Client: What stands out at this site on the target, a thioredoxin-like fold domain-containing protein from Gammaproteobacteria?

Consultant: A tyrosine lying between two cysteines, at the start of a helix. Nothing here is measured: every structure and every change in binding is a model's prediction.

Client: These are the sequences.

Target: MVKQAFKFITGGLLLLWLLGQGAAGAGTRPEVQEVQSLEQATREAAERGLPLLLAFSSHHCTYCEQVEQNFLVPMLISGDYENRVLIRKLNIDAGVMVGDLHGEIRPARRIADEYDVDMTPTLLFLGPDGKELADRIVGLLTPDFYGGYIDRGIDTANAALGQ

Starting minibinder: DDRFEFYPNADVFAALRSPELGAEVEIYYDPEAKTYSVYILLGEEIVGAFQTRSLRSMLRKVRRFLRELNGEFEIETPDPVNAELLEAVLAE

Structure prediction before any mutation:
Amino acid sequence: MVKQAFKFITGGLLLLWLLGQGAAGAGTRPEVQEVQSLEQATREAAERGLPLLLAFSSHHCTYCEQVEQNFLVPMLISGDYENRVLIRKLNIDAGVMVGDLHGEIRPARRIADEYDVDMTPTLLFLGPDGKELADRIVGLLTPDFYGGYIDRGIDTANAALGQ
Amino acid sequence: DDRFEFYPNADVFAALRSPELGAEVEIYYDPEAKTYSVYILLGEEIVGAFQTRSLRSMLRKVRRFLRELNGEFEIETPDPVNAELLEAVLAE
């Protein structure tokens, strides 16, 4: 059921909008952006006054896709989080290279090691200096409550930033 | 459908089952990725999942979860070494 009560939008125009995906580029639906540089992601979050939610993922991680599609993407689509958190993902597979907090290109696994992240999915709530502002979420546990854990992490991180 | 068919290229490390709780922990190892995948089920619902390359971290997190459930779990595994590892972890 459409919460916006736009029946022809949900029936016809939403379908046409969805079928037009990619014609206007990949940006017709929000996607969780993959981190290319942690320094750039933390700087963007700082410029917007937001904590960074960083999701560590892997192509070998079956439930990493569930976290993204069932929790993070809906947060982007809703728009309710646009002024509360910057959301990014970091793939830790072999061969993935990412800029660290100093802008140096390094294997993503090394960044995960520096954060003591050895399980996926893992969600970190980071401040402008790359330090954790709230308790991390390790694994997908109790999916019915998982969205609440994310909201609590975001609220705690914003309180730490004075917001 | 057999849940083990979800991961046709991964080896079964072990399954831990509590018929009383209707709970199951399924552990797989993908030798190509060198990664353990763990799935926690209550009834037919998956209520937890995680993946790690570390045997030690996997065993530690499984133990914590089993202790929170506070039940008796039966171990099923194709490899008696895995049973010994899990029994040792559960005895801690």

How do they meet?

Consultant: The binder's fourth strand runs along the target's loops, with V47, A49 and Q51 pairing backbone to backbone with target T142, L140 and T120. Binder Y39 and A49 rest against that tyrosine, Y63, while binder F50, T52 and K61 gather around target M119.

Client: So if I introduce S37D and G48N into the binder, does binding go down?

Consultant: No, it is predicted to go up, and this becomes the baseline. Binder G48 only grazes target L140 and L141, whereas N48 rests on L141. Position 37 has no lasting contact either way, and binder Q51 loses a hydrogen bond to target C61's backbone. The added packing may help, but the trial cannot separate the mutations.

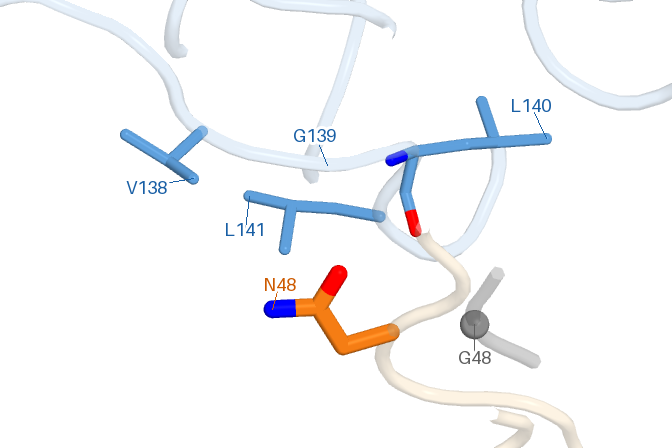
Binder G48N beside target V138, G139, L140 and L141, with old side chains gray, new ones orange and target residues blue. Each close-up shows one of several predicted models, with close polar atoms joined by dashes; the discussion ignores those that don't recur across predictions.

Client: For the L41Y and R53K variant, which way does binding move?

Consultant: Downward, by prediction, so the baseline stays. Binder L41, in the third strand, has no stable target contact, and loop residue R53 lies against target R109 despite their like charges. Lysine keeps that charge, but the variant has no reliable pose to explain the loss.

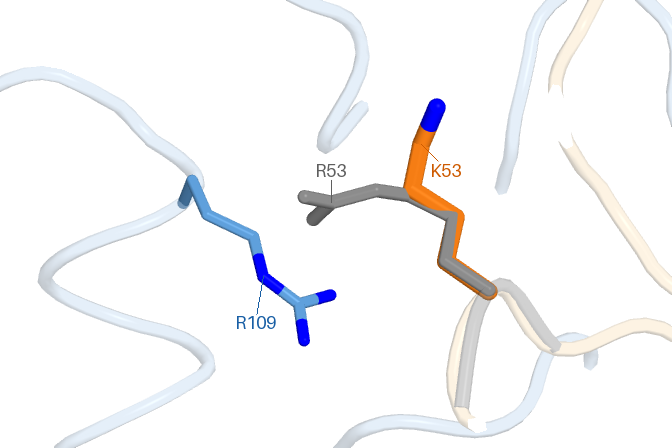
Binder R53K near target R109.

Client: Suppose someone swaps in I46Q and T52E. Is that an upgrade?

Consultant: No, a large predicted downgrade, with no trustworthy pose. In the baseline, binder I46 just brushes target T142, while T52 hydrogen-bonds to the backbone of D118 and presses on M119. A long, acidic glutamate may fit poorly beside that aspartate, though I46Q could also contribute.

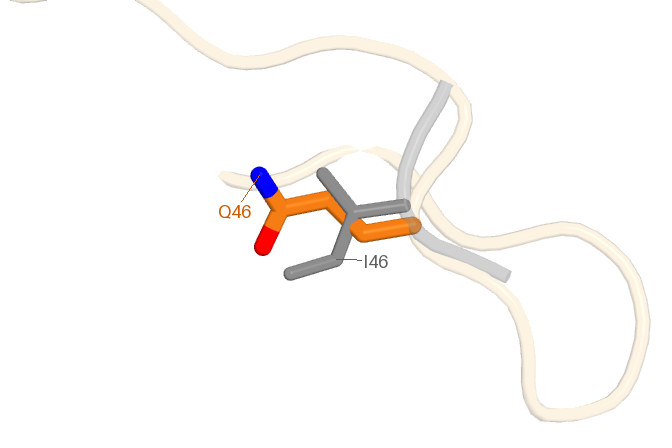
Binder I46Q, with the variant laid onto the earlier pose and no target residue close enough to draw.

Client: What happens when the binder carries N48T and R53V?

Consultant: Predicted binding deteriorates. The mutations replace the residues touching target L141 and R109 with short, branched ones. The pose is too uncertain to show which matters.

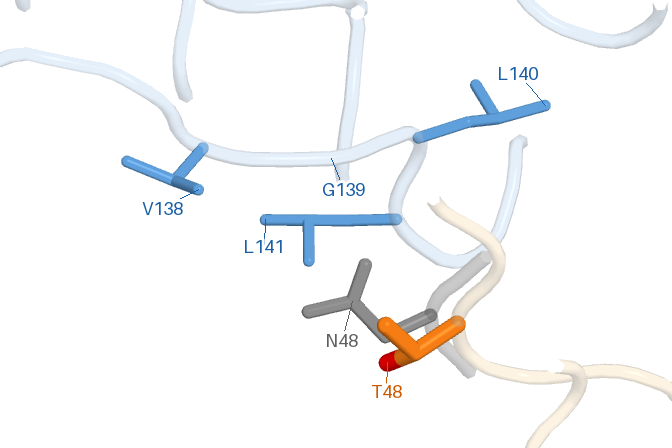
Binder N48T beside target V138, G139, L140 and L141.

Client: If I introduce Y39E alone, does binding drop?

Consultant: No, computed binding rises, and E39 joins the baseline. At this third-strand position, tyrosine and glutamate both lie against target Y63 and hydrogen-bond to it, so the contacts leave the gain unexplained. A carboxylate may simply be a better partner for the target's hydroxyl.

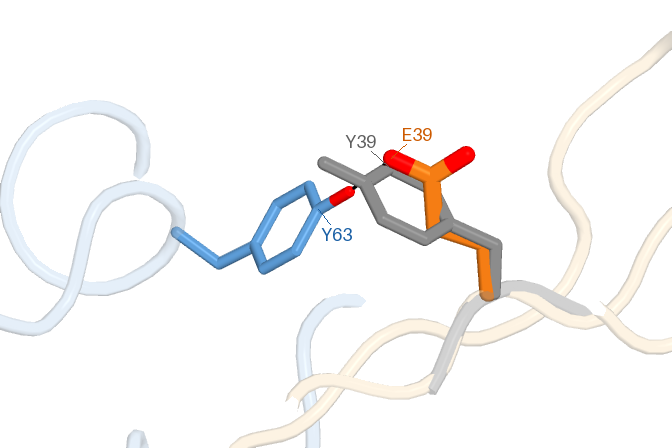
Binder Y39E next to target Y63.

Client: Which direction does binding take with V38E and A49N?

Consultant: Steeply downward in the prediction, and no dependable pose emerges. Binder V38 hardly reaches target Y63, but A49 sits against it while pairing with the backbone of L140. Asparagine may crowd that spot, or glutamate may unsettle the binder's sheet.

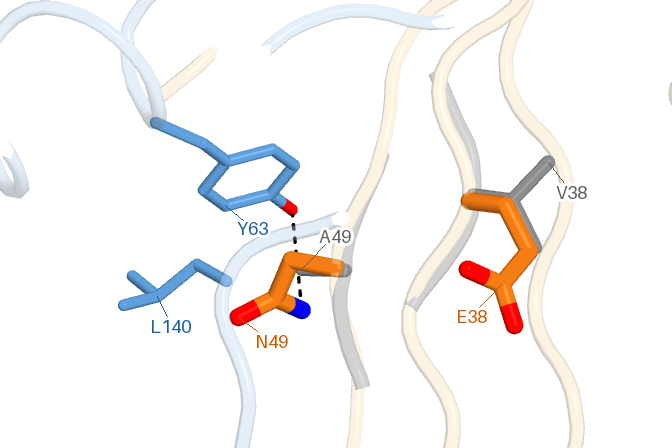
Binder A49N and V38E with target Y63 and L140.

Client: Would swapping in V47L and T52K be an upgrade?

Consultant: No, a severe predicted downgrade, again without a credible pose. Baseline V47 lightly touches target L140 through T142, and T52 holds D118 and M119. Both charges have now fared badly at 52, which hints at a problem of shape, although each came with another mutation.

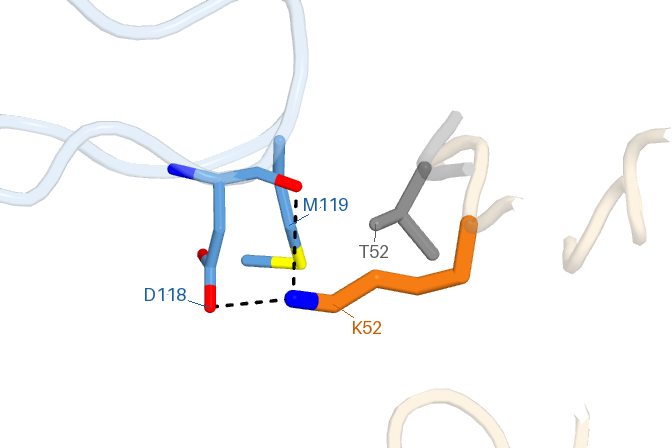
Binder T52K beside target D118 and M119.

Client: What happens with just T52S?

Consultant: Binding is expected to weaken. Serine keeps the hydrogen bond to target D118's backbone and the contact with M119, but the pose shifts and binder K61 comes to touch V138. Only a methyl group is removed, so I infer that threonine's compact, branched shape helps seat the strand.

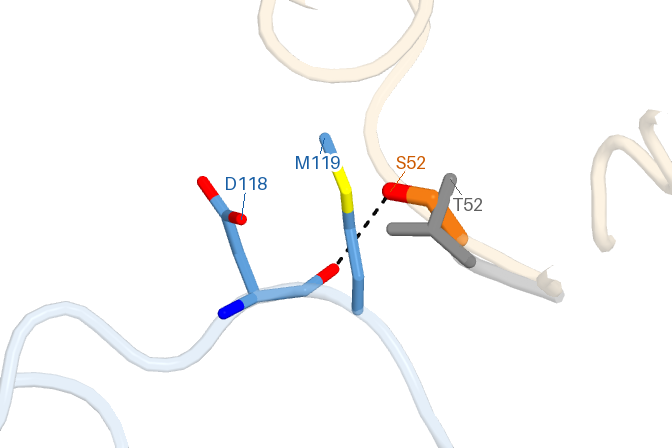
Binder T52S near target D118 and M119, with the old binder laid onto the new pose.

Client: So if I introduce E39P and F50L, does binding go down?

Consultant: Yes, it is predicted to drop sharply. Proline at 39 loses the hydrogen bond to target Y63 and scarcely touches the ring. Leucine at 50 meets M119 as phenylalanine does, and binder N48 gains a hydrogen bond to L140's backbone. Proline, which also disrupts strands, is the likelier cause.

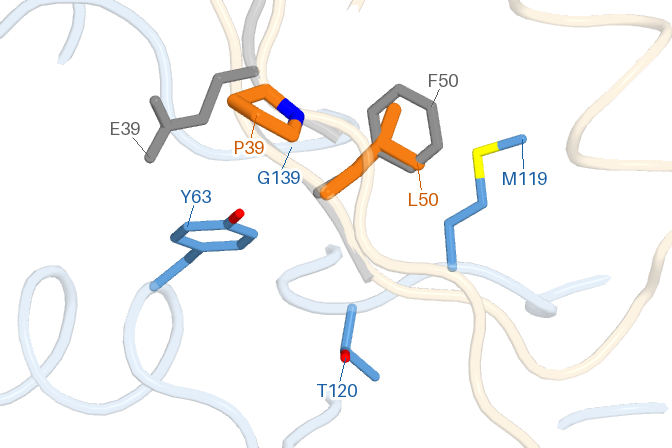
Binder F50L and E39P with target Y63, M119, T120 and G139.

Client: For Y7H with I46P, what is the direction?

Consultant: Upward, as modelled, and both enter the baseline. Binder Y7 has no lasting contact by this stage, while loop residue H7 grazes target Y63. I46 only skims T142 and P143, but P46 hydrogen-bonds to T142 through its backbone. Binder D37 also settles against Y63, and N48 bonds to V138's backbone. Proline may fix a useful shape at the strand's start, though the credit cannot be divided.

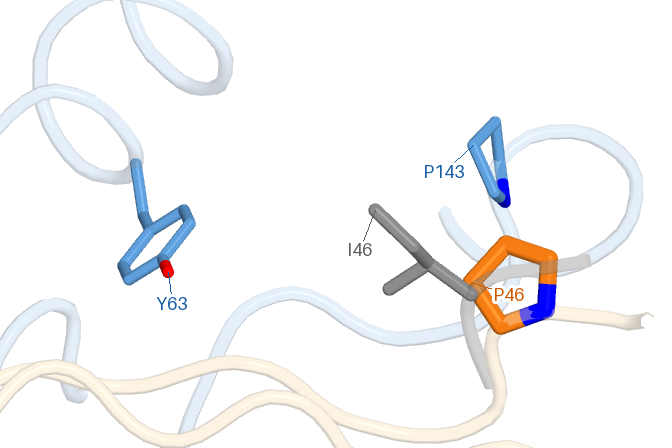
Binder I46P with target Y63 and P143.

Client: Suppose someone swaps in E39P and R53I. Is that an upgrade?

Consultant: No, a predicted downgrade. Isoleucine removes the like charge near target R109 and rests against it, but P39 again gives up the hydrogen bond and most of the contact with Y63. That loss plausibly outweighs any relief at 53.

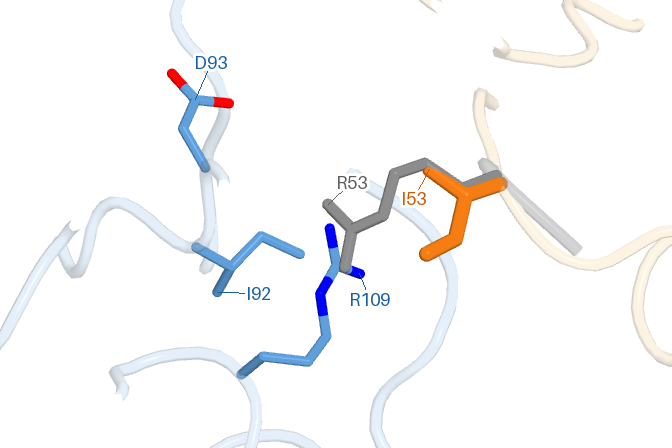
Binder R53I with target I92, D93 and R109.

Client: What happens when the binder carries F50L and R53N?

Consultant: Computed binding stays about level, so the baseline stands. L50 still meets target M119, and neutral N53 only brushes R109. Binder A33 and S57 gain contact with target H60 and D118 respectively, while N48 loses its bond to V138. Removing the like charge brings no evident benefit in this pairing.

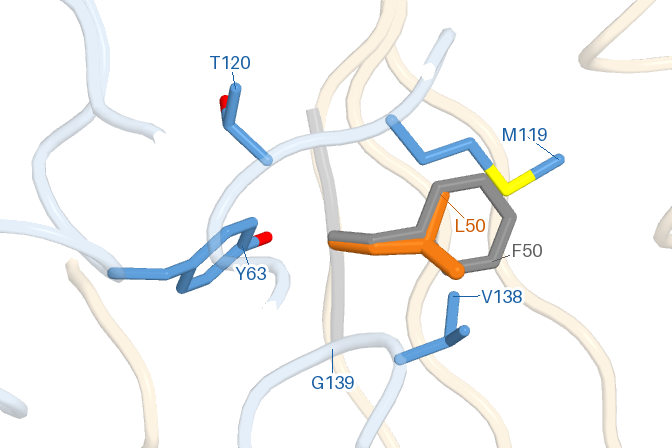
Binder F50L with target Y63, M119, T120, V138 and G139.

Client: If I introduce F6Y with F50L, does binding fall?

Consultant: No, it is predicted to hold roughly steady, and neither is kept. Neither ring at binder position 6 engages the target, and L50 keeps its place on M119. Again A33 gains H60 and N48 loses its V138 bond. Position 50 seems to accept either hydrophobic side chain.

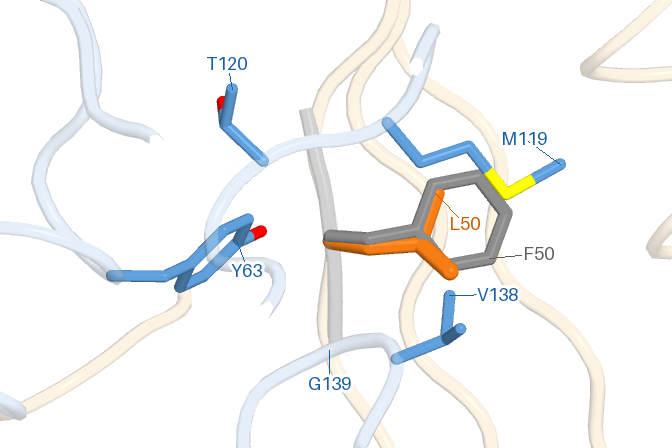
Binder F50L amid target Y63, M119, T120, V138 and G139.

Client: Which way does binding go with H7G and T52S?

Consultant: Far downward, by prediction. S52 retains threonine's contacts, and A33 gains target H60. But G7 loses histidine's light touch on Y63, and binder D37 and E39 let go of that ring too. Serine was unfavorable alone, and a flexible glycine may add to the damage by loosening the binder around Y63.

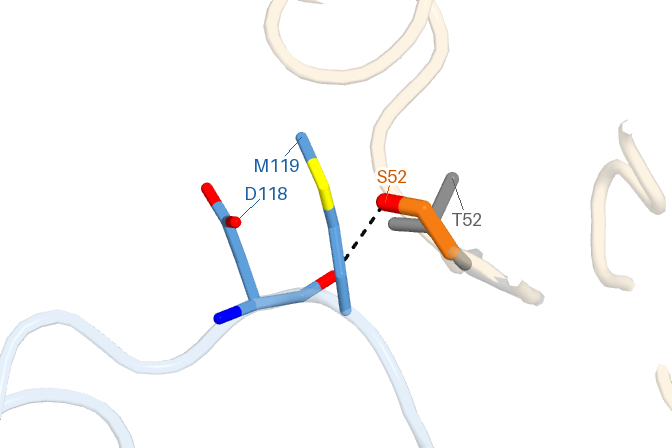
Binder T52S beside target D118 and M119.

Client: Would F4Y and K61F be an upgrade?

Consultant: Yes, a predicted upgrade, and the new baseline. Binder F4, in the N-terminal loop, has no stable contact. Y4 nestles against target Y63, L140 and P143, hydrogen-bonds to L140's backbone, and bonds through its own backbone to Q66. In the binder's helix, F61 touches M119 as lysine does, offering a more hydrophobic surface, and A33 gains H60. The new contacts point to Y4, but neither mutation is tried alone.

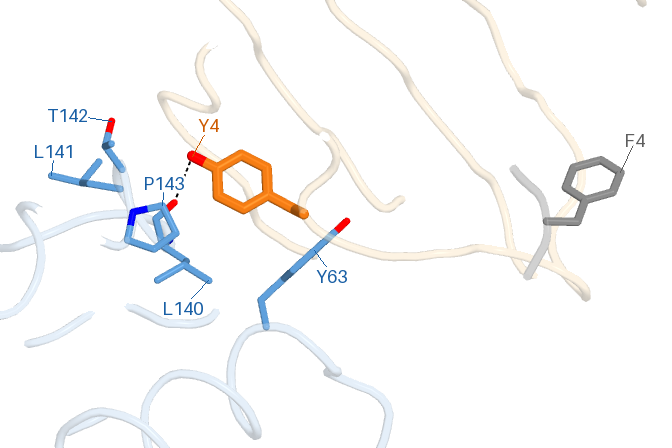
Binder F4Y with target Y63, L140, L141, T142 and P143, the old binder laid onto the new pose.

Client: What happens with Q51G and F61L?

Consultant: Predicted binding deteriorates badly. Glycine keeps the backbone pairing with target T120 but loses glutamine's hydrogen bond to H60's backbone and its contact with C61. L61 still touches M119, and binder R60 gains a salt bridge to D118. The missing glutamine side chain is the more plausible cause.

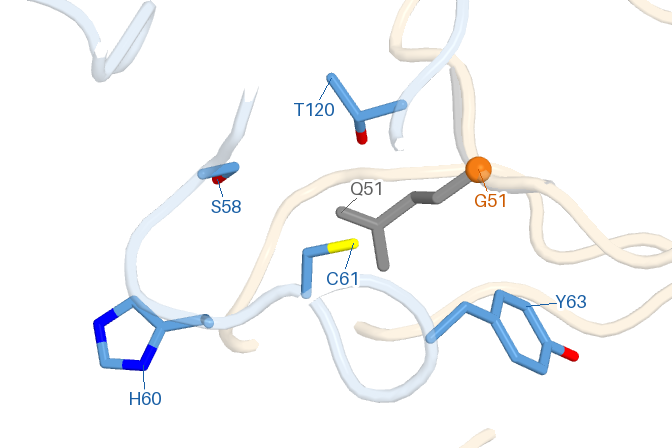
Binder Q51G with target S58, H60, C61, Y63 and T120.

Client: So if I introduce F6P and P31A, does binding go down?

Consultant: No, modelled binding goes up, and both are kept. Unlike F6, P6 grazes target T62 and Y63, while position 31 stays out of contact. Binder R3's backbone now bonds to Q66, and D2 rests on P143 despite the like charge of nearby D144. Proline may steer the N-terminal loop toward the target, though P31A could act indirectly.

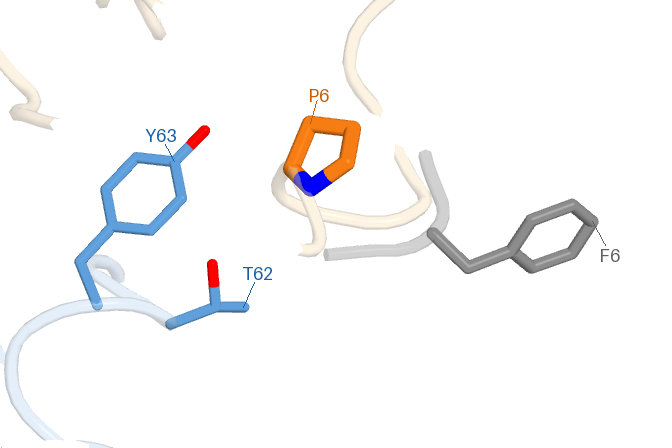
Binder F6P near target T62 and Y63, with the old binder laid onto the new pose.

Client: Which design comes out best?

Consultant: That one, carrying F4Y, F6P, Y7H, P31A, S37D, Y39E, I46P, G48N and K61F. It is predicted to bind far better than the start, and its modelled interface is confident.

Final design: DDRYEPHPNADVFAALRSPELGAEVEIYYDAEAKTYDVEILLGEEPVNAFQTRSLRSMLRFVRRFLRELNGEFEIETPDPVNAELLEAVLAE

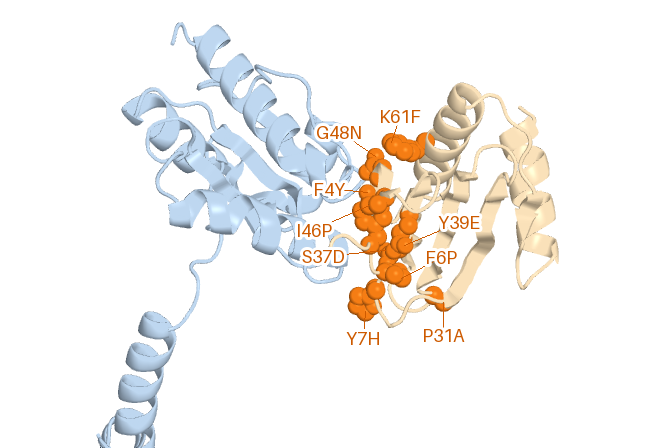
The whole final complex, with the target pale blue, the binder pale orange and side chains that differ from the start as orange spheres.

Client: What does this target want from a binder?

Consultant: The predictions favor a strand paired with target T120, L140 and T142. Along it they favor proline at binder position 46, asparagine at 48 against L141, a small alanine at 49, glutamine at 51 reaching H60 and C61, and threonine at 52. Target M119 suits hydrophobic neighbors at 50 and 61, and Y63 suits glutamate at 39, with D37 alongside. The N-terminal loop extends the interface, with Y4 on L140 and H7 joining D30 and T35 in hydrogen-bonding to H60.

They disfavor serine at 52 and, less certainly because the mutations come in pairs, charged residues at 52, proline at 39, asparagine at 49 and glycine at 7 or 51. A nearby like charge need not be removed on sight: R53 stays close to target R109, and no variant replacing it is predicted to do better.